The target is a transcription regulator protein from Sphingomonas.

Target sequence: MTVARDAVSAGLRDFYLRTHRLLDGLMKDTGASFARARLLGYIHKEGPVRSTDIAESMAYAPRTVTVAIDALEREGLVRRDQDPADRRAKYISITDAGLAALCAAEPTKQRFVDSLYRALTDEEALQLARLIGKLNDRLEEIQAECAAEQAGSAG

Starting binder sequence: SNYWPILNVQLSAMLLIDLLKDLDDETANRLYEEFKKDAIEFLRKKGVSDEEIEEVFDEIRKEFEESQAQ

The two are predicted to dock like this:
């Protein structure tokens, strides 16, 4: 049991990192970056957001987020807006140019995903989705348990 | 959340290295070294061994050098 759980955890970490590295290499010749596309995608979906939200949600080091947002802003792909109620609060939003850059990366990403999952039969893909779903459901339960404990037994 | 300290550093490095390729060598090297210092301190605080930290940064350094080489 412990050996199987260790193998799953190591496998998921390795798969995630290798996938990102390979996608980034595939996009290199087009002038795009998968790492940048991930960041722009998050900002598009969740924006306006603060840089601390980005660091937490995407598991990026805060210094890396600072460098990234500065670079994307210089390139015109995102903009910072000051919160009128709090001059220290800056929110980050995607621009039209940023959305265009995000969309330009999508065909390469889709081709890679399609190629990768040809390794699985339809049955294997459904099995994998079911198992991942069980773990995601368990994460939601754990999050609810944590929230209930912080609320002081609202029960 | 399933955030692991080593994965956090590896993902952060990938994004940073991509951003640094557009900067002059002096600025890129300075930002890389600042990231490396912070990341090593973070990993040590999380209990990652010096041997594993070295292995992680051997790979990251190679990626940075390749990114800067053209």
């Amino acid at each position: 049991m412990t050996v199987a759980r260790d193998a799953v955890s190591a496998g998921l970490r390795d798969f995630y990192l290798r996938t990102h590295r390979l996608l980034d290499g595939l996009m290199k010749d087009t002038g795009a970056s998968f790492a940048r596309a991930r960041l722009l995608g998050y900002i598009h979906k969740e924006g306006p957001v603060r840089s601390t939200d980005i660091a937490e949600s995407m598991a990026y080091a805060p210094r890396t987020v600072t460098v990234a947002i500065d670079a994307l802003e210089r390139e015109g792909l995102v903009r910072r807006d000051q919160d009128p109620a709090d001059r220290r609060a800056k929110y980050i939003s995607i621009t039209d140019a940023g959305l265009a850059a995000l969309c330009a990366a999508e065909p390469t990403k889709q081709r890679f995903v399609d190629s990768l999952y040809r390794a699985l039969t339809d049955e294997e893909a459904l099995q994998l989705a079911r198992l991942i779903g069980k773990l995601n459901d368990r994460l939601e339960e754990i999050q609810a348990e944590c929230a209930a404990e912080q609320a002081g037994s609202a029960g | 959340s399933n955030y692991w300290p080593i994965l956090n550093v590896q993902l952060s490095a990938m994004l940073l290295i991509d951003l640094l390729k557009d900067l002059d060598d002096e600025t890129a090297n300075r930002l890389y070294e600042e990231f490396k210092k912070d990341a090593i301190e973070f990993l040590r605080k999380k209990g990652v061994s010096d041997e594993e930290i070295e292995e992680v940064f051997d790979e990251i350094r190679k990626e940075f050098e390749e990114s800067q080489a053209q």

All structures and binding effects described here come from computation rather than measurement.

## Mutant 1: L19S

L19, in the binder's first helix, lay against the target's V67 and A68. Replacing it with serine brought a large predicted gain, and this mutant became the working design. S19 kept those neighbors, while binder L11 reached target H20 and binder D22 lost its salt bridge to target R36. A smaller side chain probably let the helix settle more comfortably.

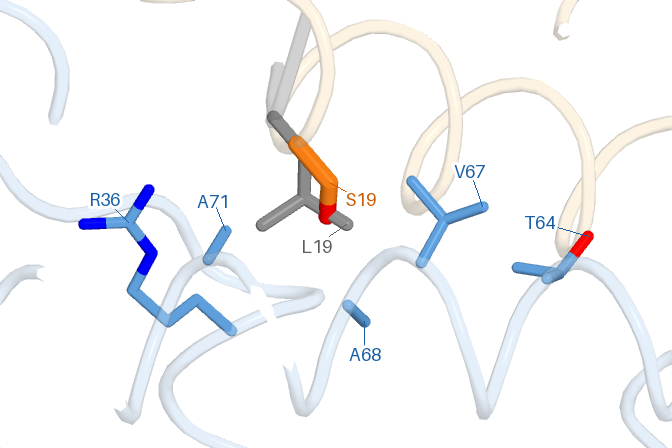
L19S near target V67 and A68, with the old side chain gray, the new one orange and target residues blue. Here and below, any dashes link polar atoms that lie close in one sampled model; the text goes by what most predictions agree on, which may be fewer bonds.

## Mutant 2: Q10M/L15E

In the first helix, Q10 touched target L17, and L15 sat among target A35, L39, Y60, T64 and A68. The pair caused a large predicted loss. Both replacements kept those neighbors, and E15 hydrogen-bonded to Y60. Putting a charge in this mostly nonpolar pocket was the likely cost, though Q10M may have contributed.

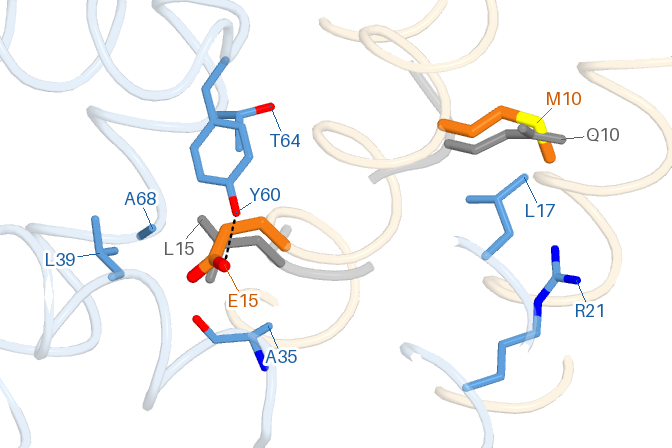
Q10M/L15E with target L17, A35, L39, Y60, T64 and A68.

## Mutant 3: L11H/E63W

L11 contacted target Y16 and H20, while E63, in the third helix, formed a salt bridge with target R21. A predicted gain followed, and both mutations entered the working design. H11 hydrogen-bonded to target Y16 and the backbone of M58, and also touched A59 and Y60. W63 rested against R21, whose salt bridge passed to binder E66. Histidine's ability to both pack and hydrogen-bond may have helped, but this mutant could not separate the two changes.

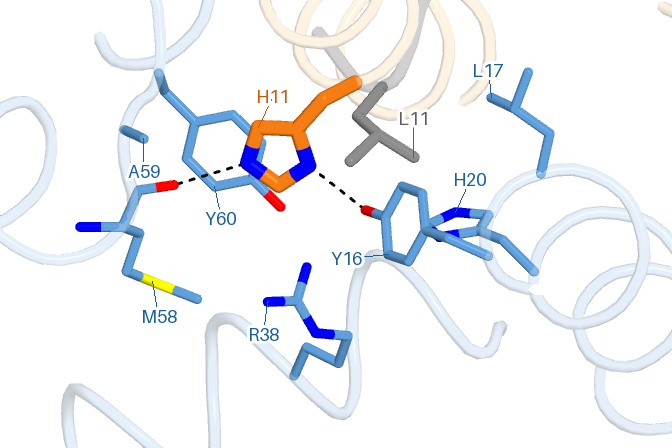
L11H with target Y16, H20, M58, A59 and Y60.

## Mutant 4: L15R/S19N

L15 occupied the pocket around target L39 and Y60, and S19 faced target V67 and A68. The predicted loss was large. The binder could not be placed reliably, so its new contacts were unknown. Arginine plausibly brought too much length and charge to the pocket, leaving asparagine's effect unclear.

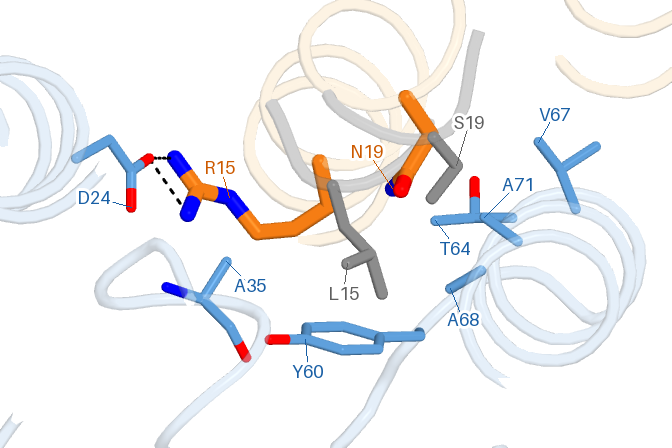
L15R/S19N with target A35, Y60, T64, V67 and A68.

## Mutant 5: L15F/W63I

Here the pocket residue L15 changed together with W63, which leaned on target R21. Again there was a large predicted loss, and no dependable binding geometry emerged. Phenylalanine is nonpolar, but its rigid ring may not fit where leucine did. An effect of W63I could not be excluded.

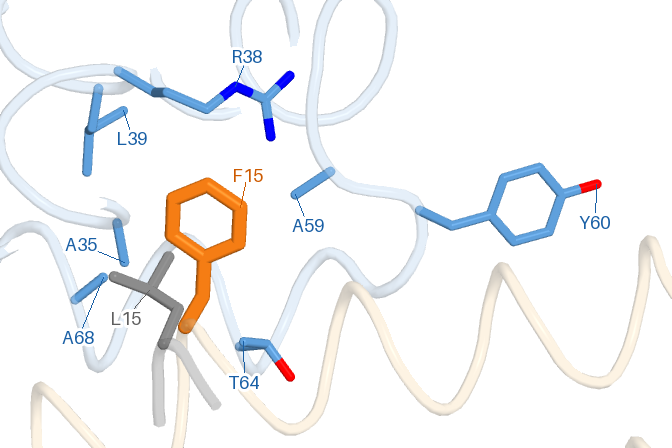
L15F with target A35, L39, Y60, T64 and A68.

## Mutant 6: H11V/W63E

H11 linked target Y16 to the loop at M58, and W63 contacted target R21. Changing both gave a predicted loss. V11 still touched Y16 and Y60 but could make no side-chain hydrogen bonds, while E63 recovered its salt bridge to R21 and binder E66 lost its own. Losing histidine's polar contacts seemed the likelier cause.

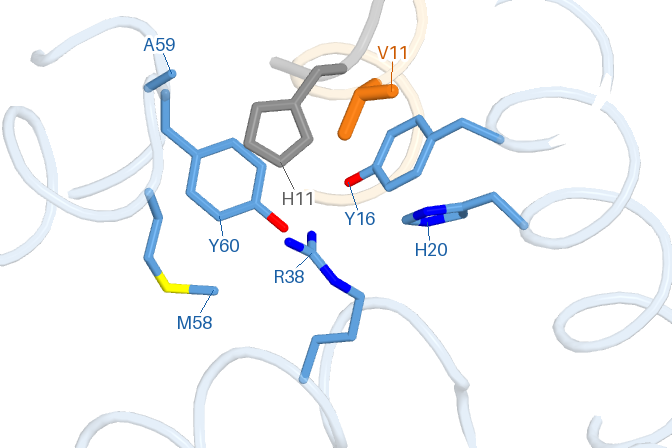
H11V with target Y16, M58, A59 and Y60.

## Mutant 7: W63D

This time W63, beside target R21, changed alone. Predicted binding was essentially unchanged, and the working design kept tryptophan. D63 and binder E59 formed salt bridges to R21, while E66 lost its bridge. Since an acid served about as well as an aromatic ring, position 11 probably explained most of the change in mutants 3 and 6.

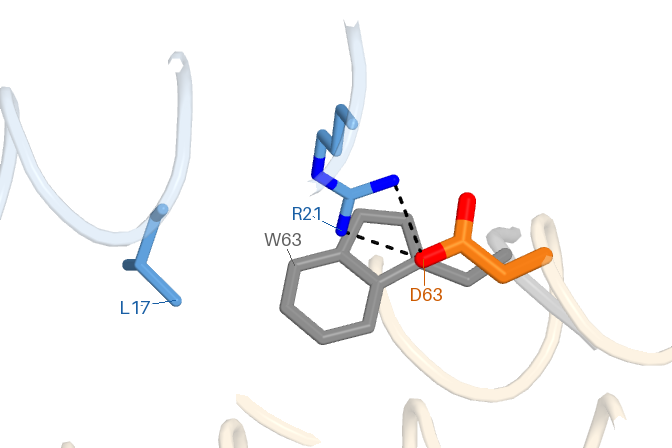
W63D with target L17 and R21.

## Mutant 8: S19Y/E34D

S19 sat against target V67 and A68, and E34, in the second helix, lay along target R63 and formed a salt bridge with it. The result was a large predicted loss. Y19 touched V67 and A71 but left A68, and binder L16 lost contact with target T64. The shorter D34 kept the salt bridge without the packing. Tyrosine may have wedged the helices apart, although either mutation could have hurt.

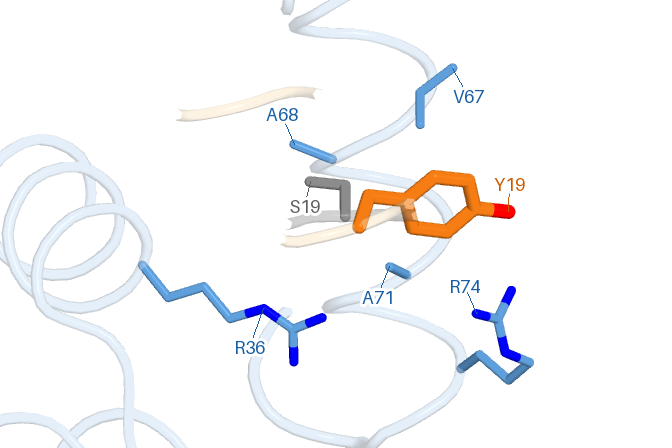
S19Y with target V67, A68 and A71.

## Mutant 9: L7F/D38P

L7, early in the first helix, touched target R13, Y16 and L17, while D38 formed a salt bridge with target R63. Together the mutations produced a large predicted loss. F7 kept leucine's neighbors, but P38 made no lasting target contact. Binder N8 also lost its hydrogen bond to the target's A59 backbone. Proline removed a charge and may have distorted the second helix, but its effect was not isolated.

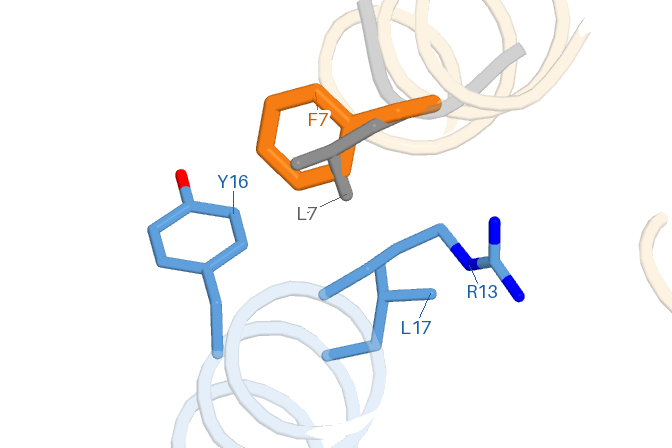
L7F with target R13, Y16 and L17.

## Mutant 10: L23F

L23, in the loop after the first helix, only grazed target R74. Phenylalanine made no appreciable difference to predicted binding and was not retained. F23 contacted target V67 and R74, and binder D22 regained its salt bridge to target R36. Extra contacts at this edge evidently did not guarantee a gain.

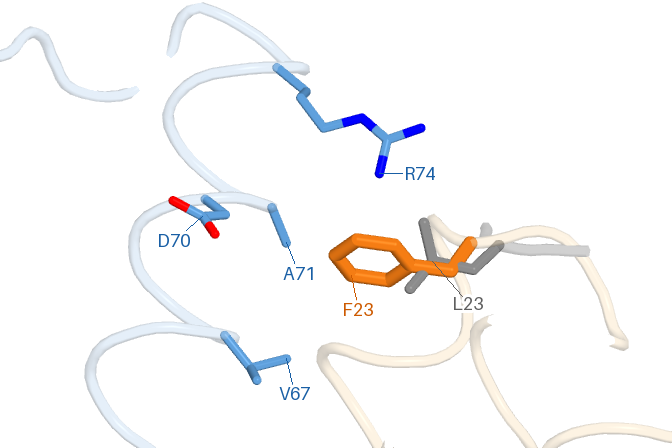
L23F with target V67 and R74.

## Mutant 11: S19L

S19 still faced target V67 and A68 when leucine was restored. The reversal led to a large predicted loss. L19 touched the same residues, but binder S12 and L16 lost their packing against target T64, and binder L15 no longer reached target L39. Together with mutant 1, this suggested that bulk at position 19 kept neighboring side chains from seating fully.

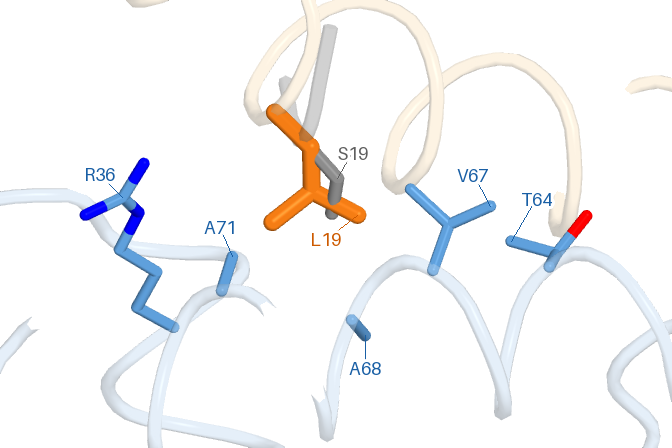
S19L with target T64, V67 and A68.

## Mutant 12: L15Y

L15, nestled among target A35, L39, Y60, T64 and A68, was the only residue changed. Tyrosine incurred a large predicted loss. Y15 kept A35 and Y60 but left the others, reaching target H20 and hydrogen-bonding to target R38. The ring apparently could not take leucine's place, and a new hydrogen bond did not compensate.

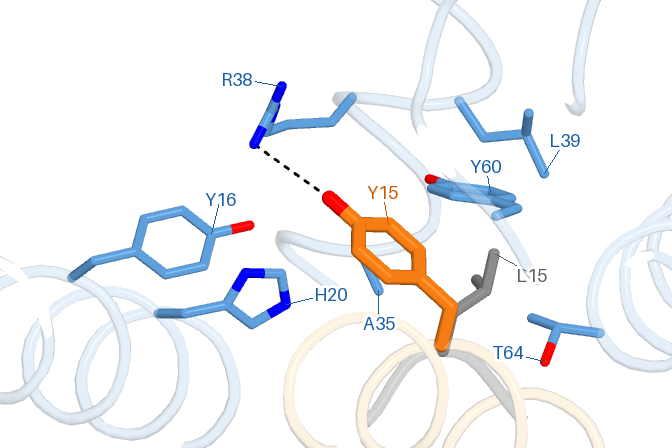
L15Y with target H20, A35, R38, L39, Y60 and T64.

## Mutant 13: S12N

S12, in the first helix, hydrogen-bonded to the backbone of target A61 and touched target T64. Asparagine delivered a predicted gain and joined the working design. N12 preserved the A61 bond, added one to T64 and contacted target Y60. Its longer amide side chain, which both donates and accepts hydrogen bonds, probably bridged the target's loop and adjoining helix better.

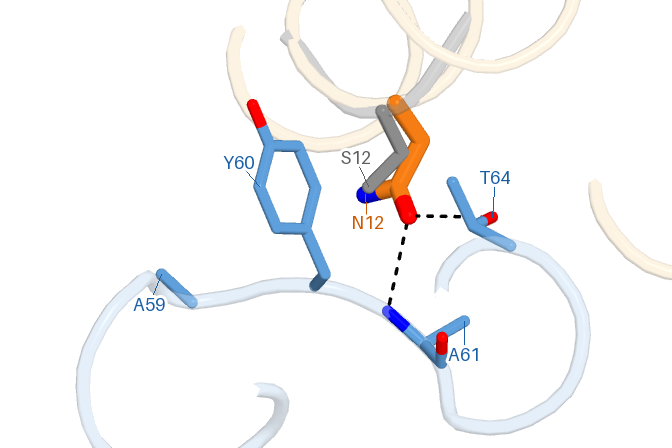
S12N with target Y60, A61 and T64.

## Mutant 14: L15N/D38N

L15 filled the nonpolar pocket, and D38 paired with target R63. A large predicted loss resulted, with the binder's position too uncertain to assign contacts. A polar amide in the pocket and the removal of a charge opposite R63 could each have contributed.

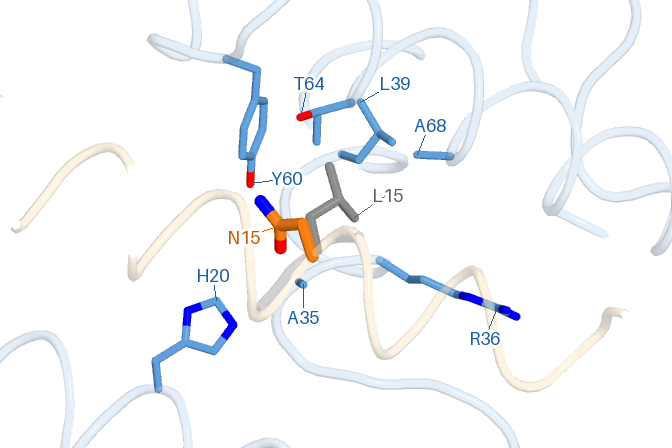
L15N laid onto the earlier design's pose, with target A35, L39, Y60, T64 and A68.

## Mutant 15: L15R

L15, which reached target L39 and Y60, now became arginine with S19 left intact. This alone caused a large predicted loss and left no trustworthy placement, so mutant 4's result did not require S19N. A long, positive side chain probably suited neither the pocket nor the nearby target R36 and R38.

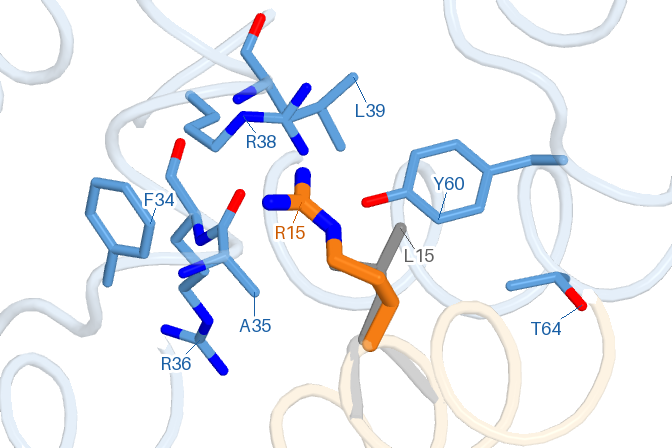
L15R laid onto the earlier design's pose, with target A35, R36, R38, L39 and Y60.

## Mutant 16: L15Y/L16F

L15 sat in its pocket, and neighboring L16 lay against target T64 and V67. The predicted loss was again large. Y15 turned toward target H20 and R38 as before, while F16 kept leucine's contacts and added target R63. L16F did not rescue the tyrosine, and its own effect remained unknown.

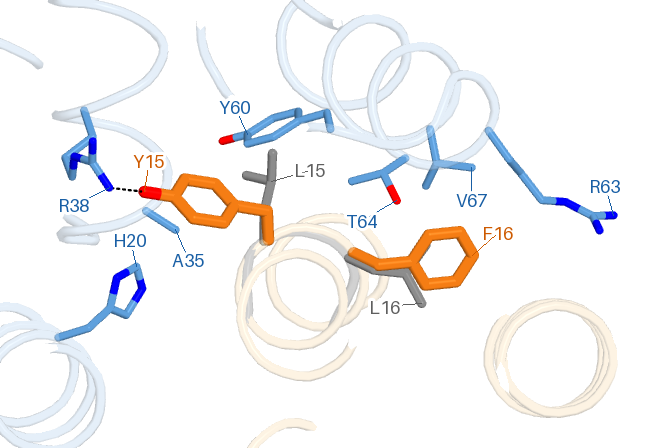
L15Y/L16F with target H20, R38, Y60, R63, T64 and V67.

## The final design

The best design was mutant 13, carrying L11H/S12N/L19S/E63W. It showed a large predicted gain over the start, with a confidently modelled interface.

Final binder sequence: SNYWPILNVQHNAMLLIDSLKDLDDETANRLYEEFKKDAIEFLRKKGVSDEEIEEVFDEIRKWFEESQAQ

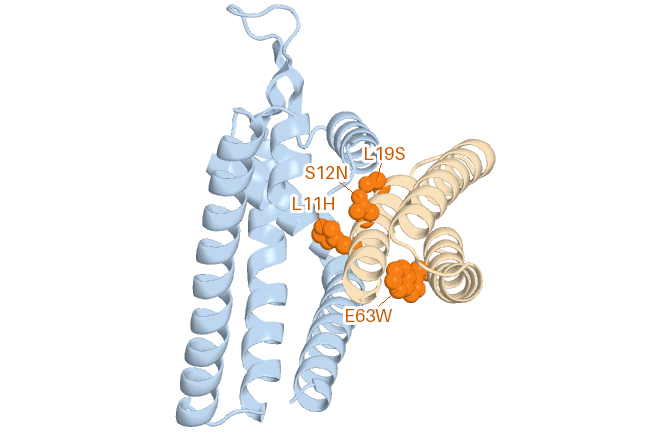
The final complex, with the target pale blue, the binder pale orange and the side chains that differ from the start as orange spheres.

The predictions favor an interface carried by the binder's first helix, with leucine at position 15 filling the pocket formed by target A35, L39, Y60, T64 and A68. Every mutant with a charged, polar or aromatic residue there lost ground, though only arginine and tyrosine were tried alone. Position 19 favors a small side chain such as serine against target V67 and A68, and bulk there is best avoided.

At positions 11 and 12, the predictions favor hydrogen-bonding side chains: histidine toward target Y16 and the M58 backbone, and asparagine toward the target's A61 backbone and T64. With less certainty, they support keeping binder L7 and L16, and E34 and D38 opposite target R63, while avoiding proline in the second helix. Positions 23 and 63 appear more tolerant, and added contacts there offered little predicted benefit.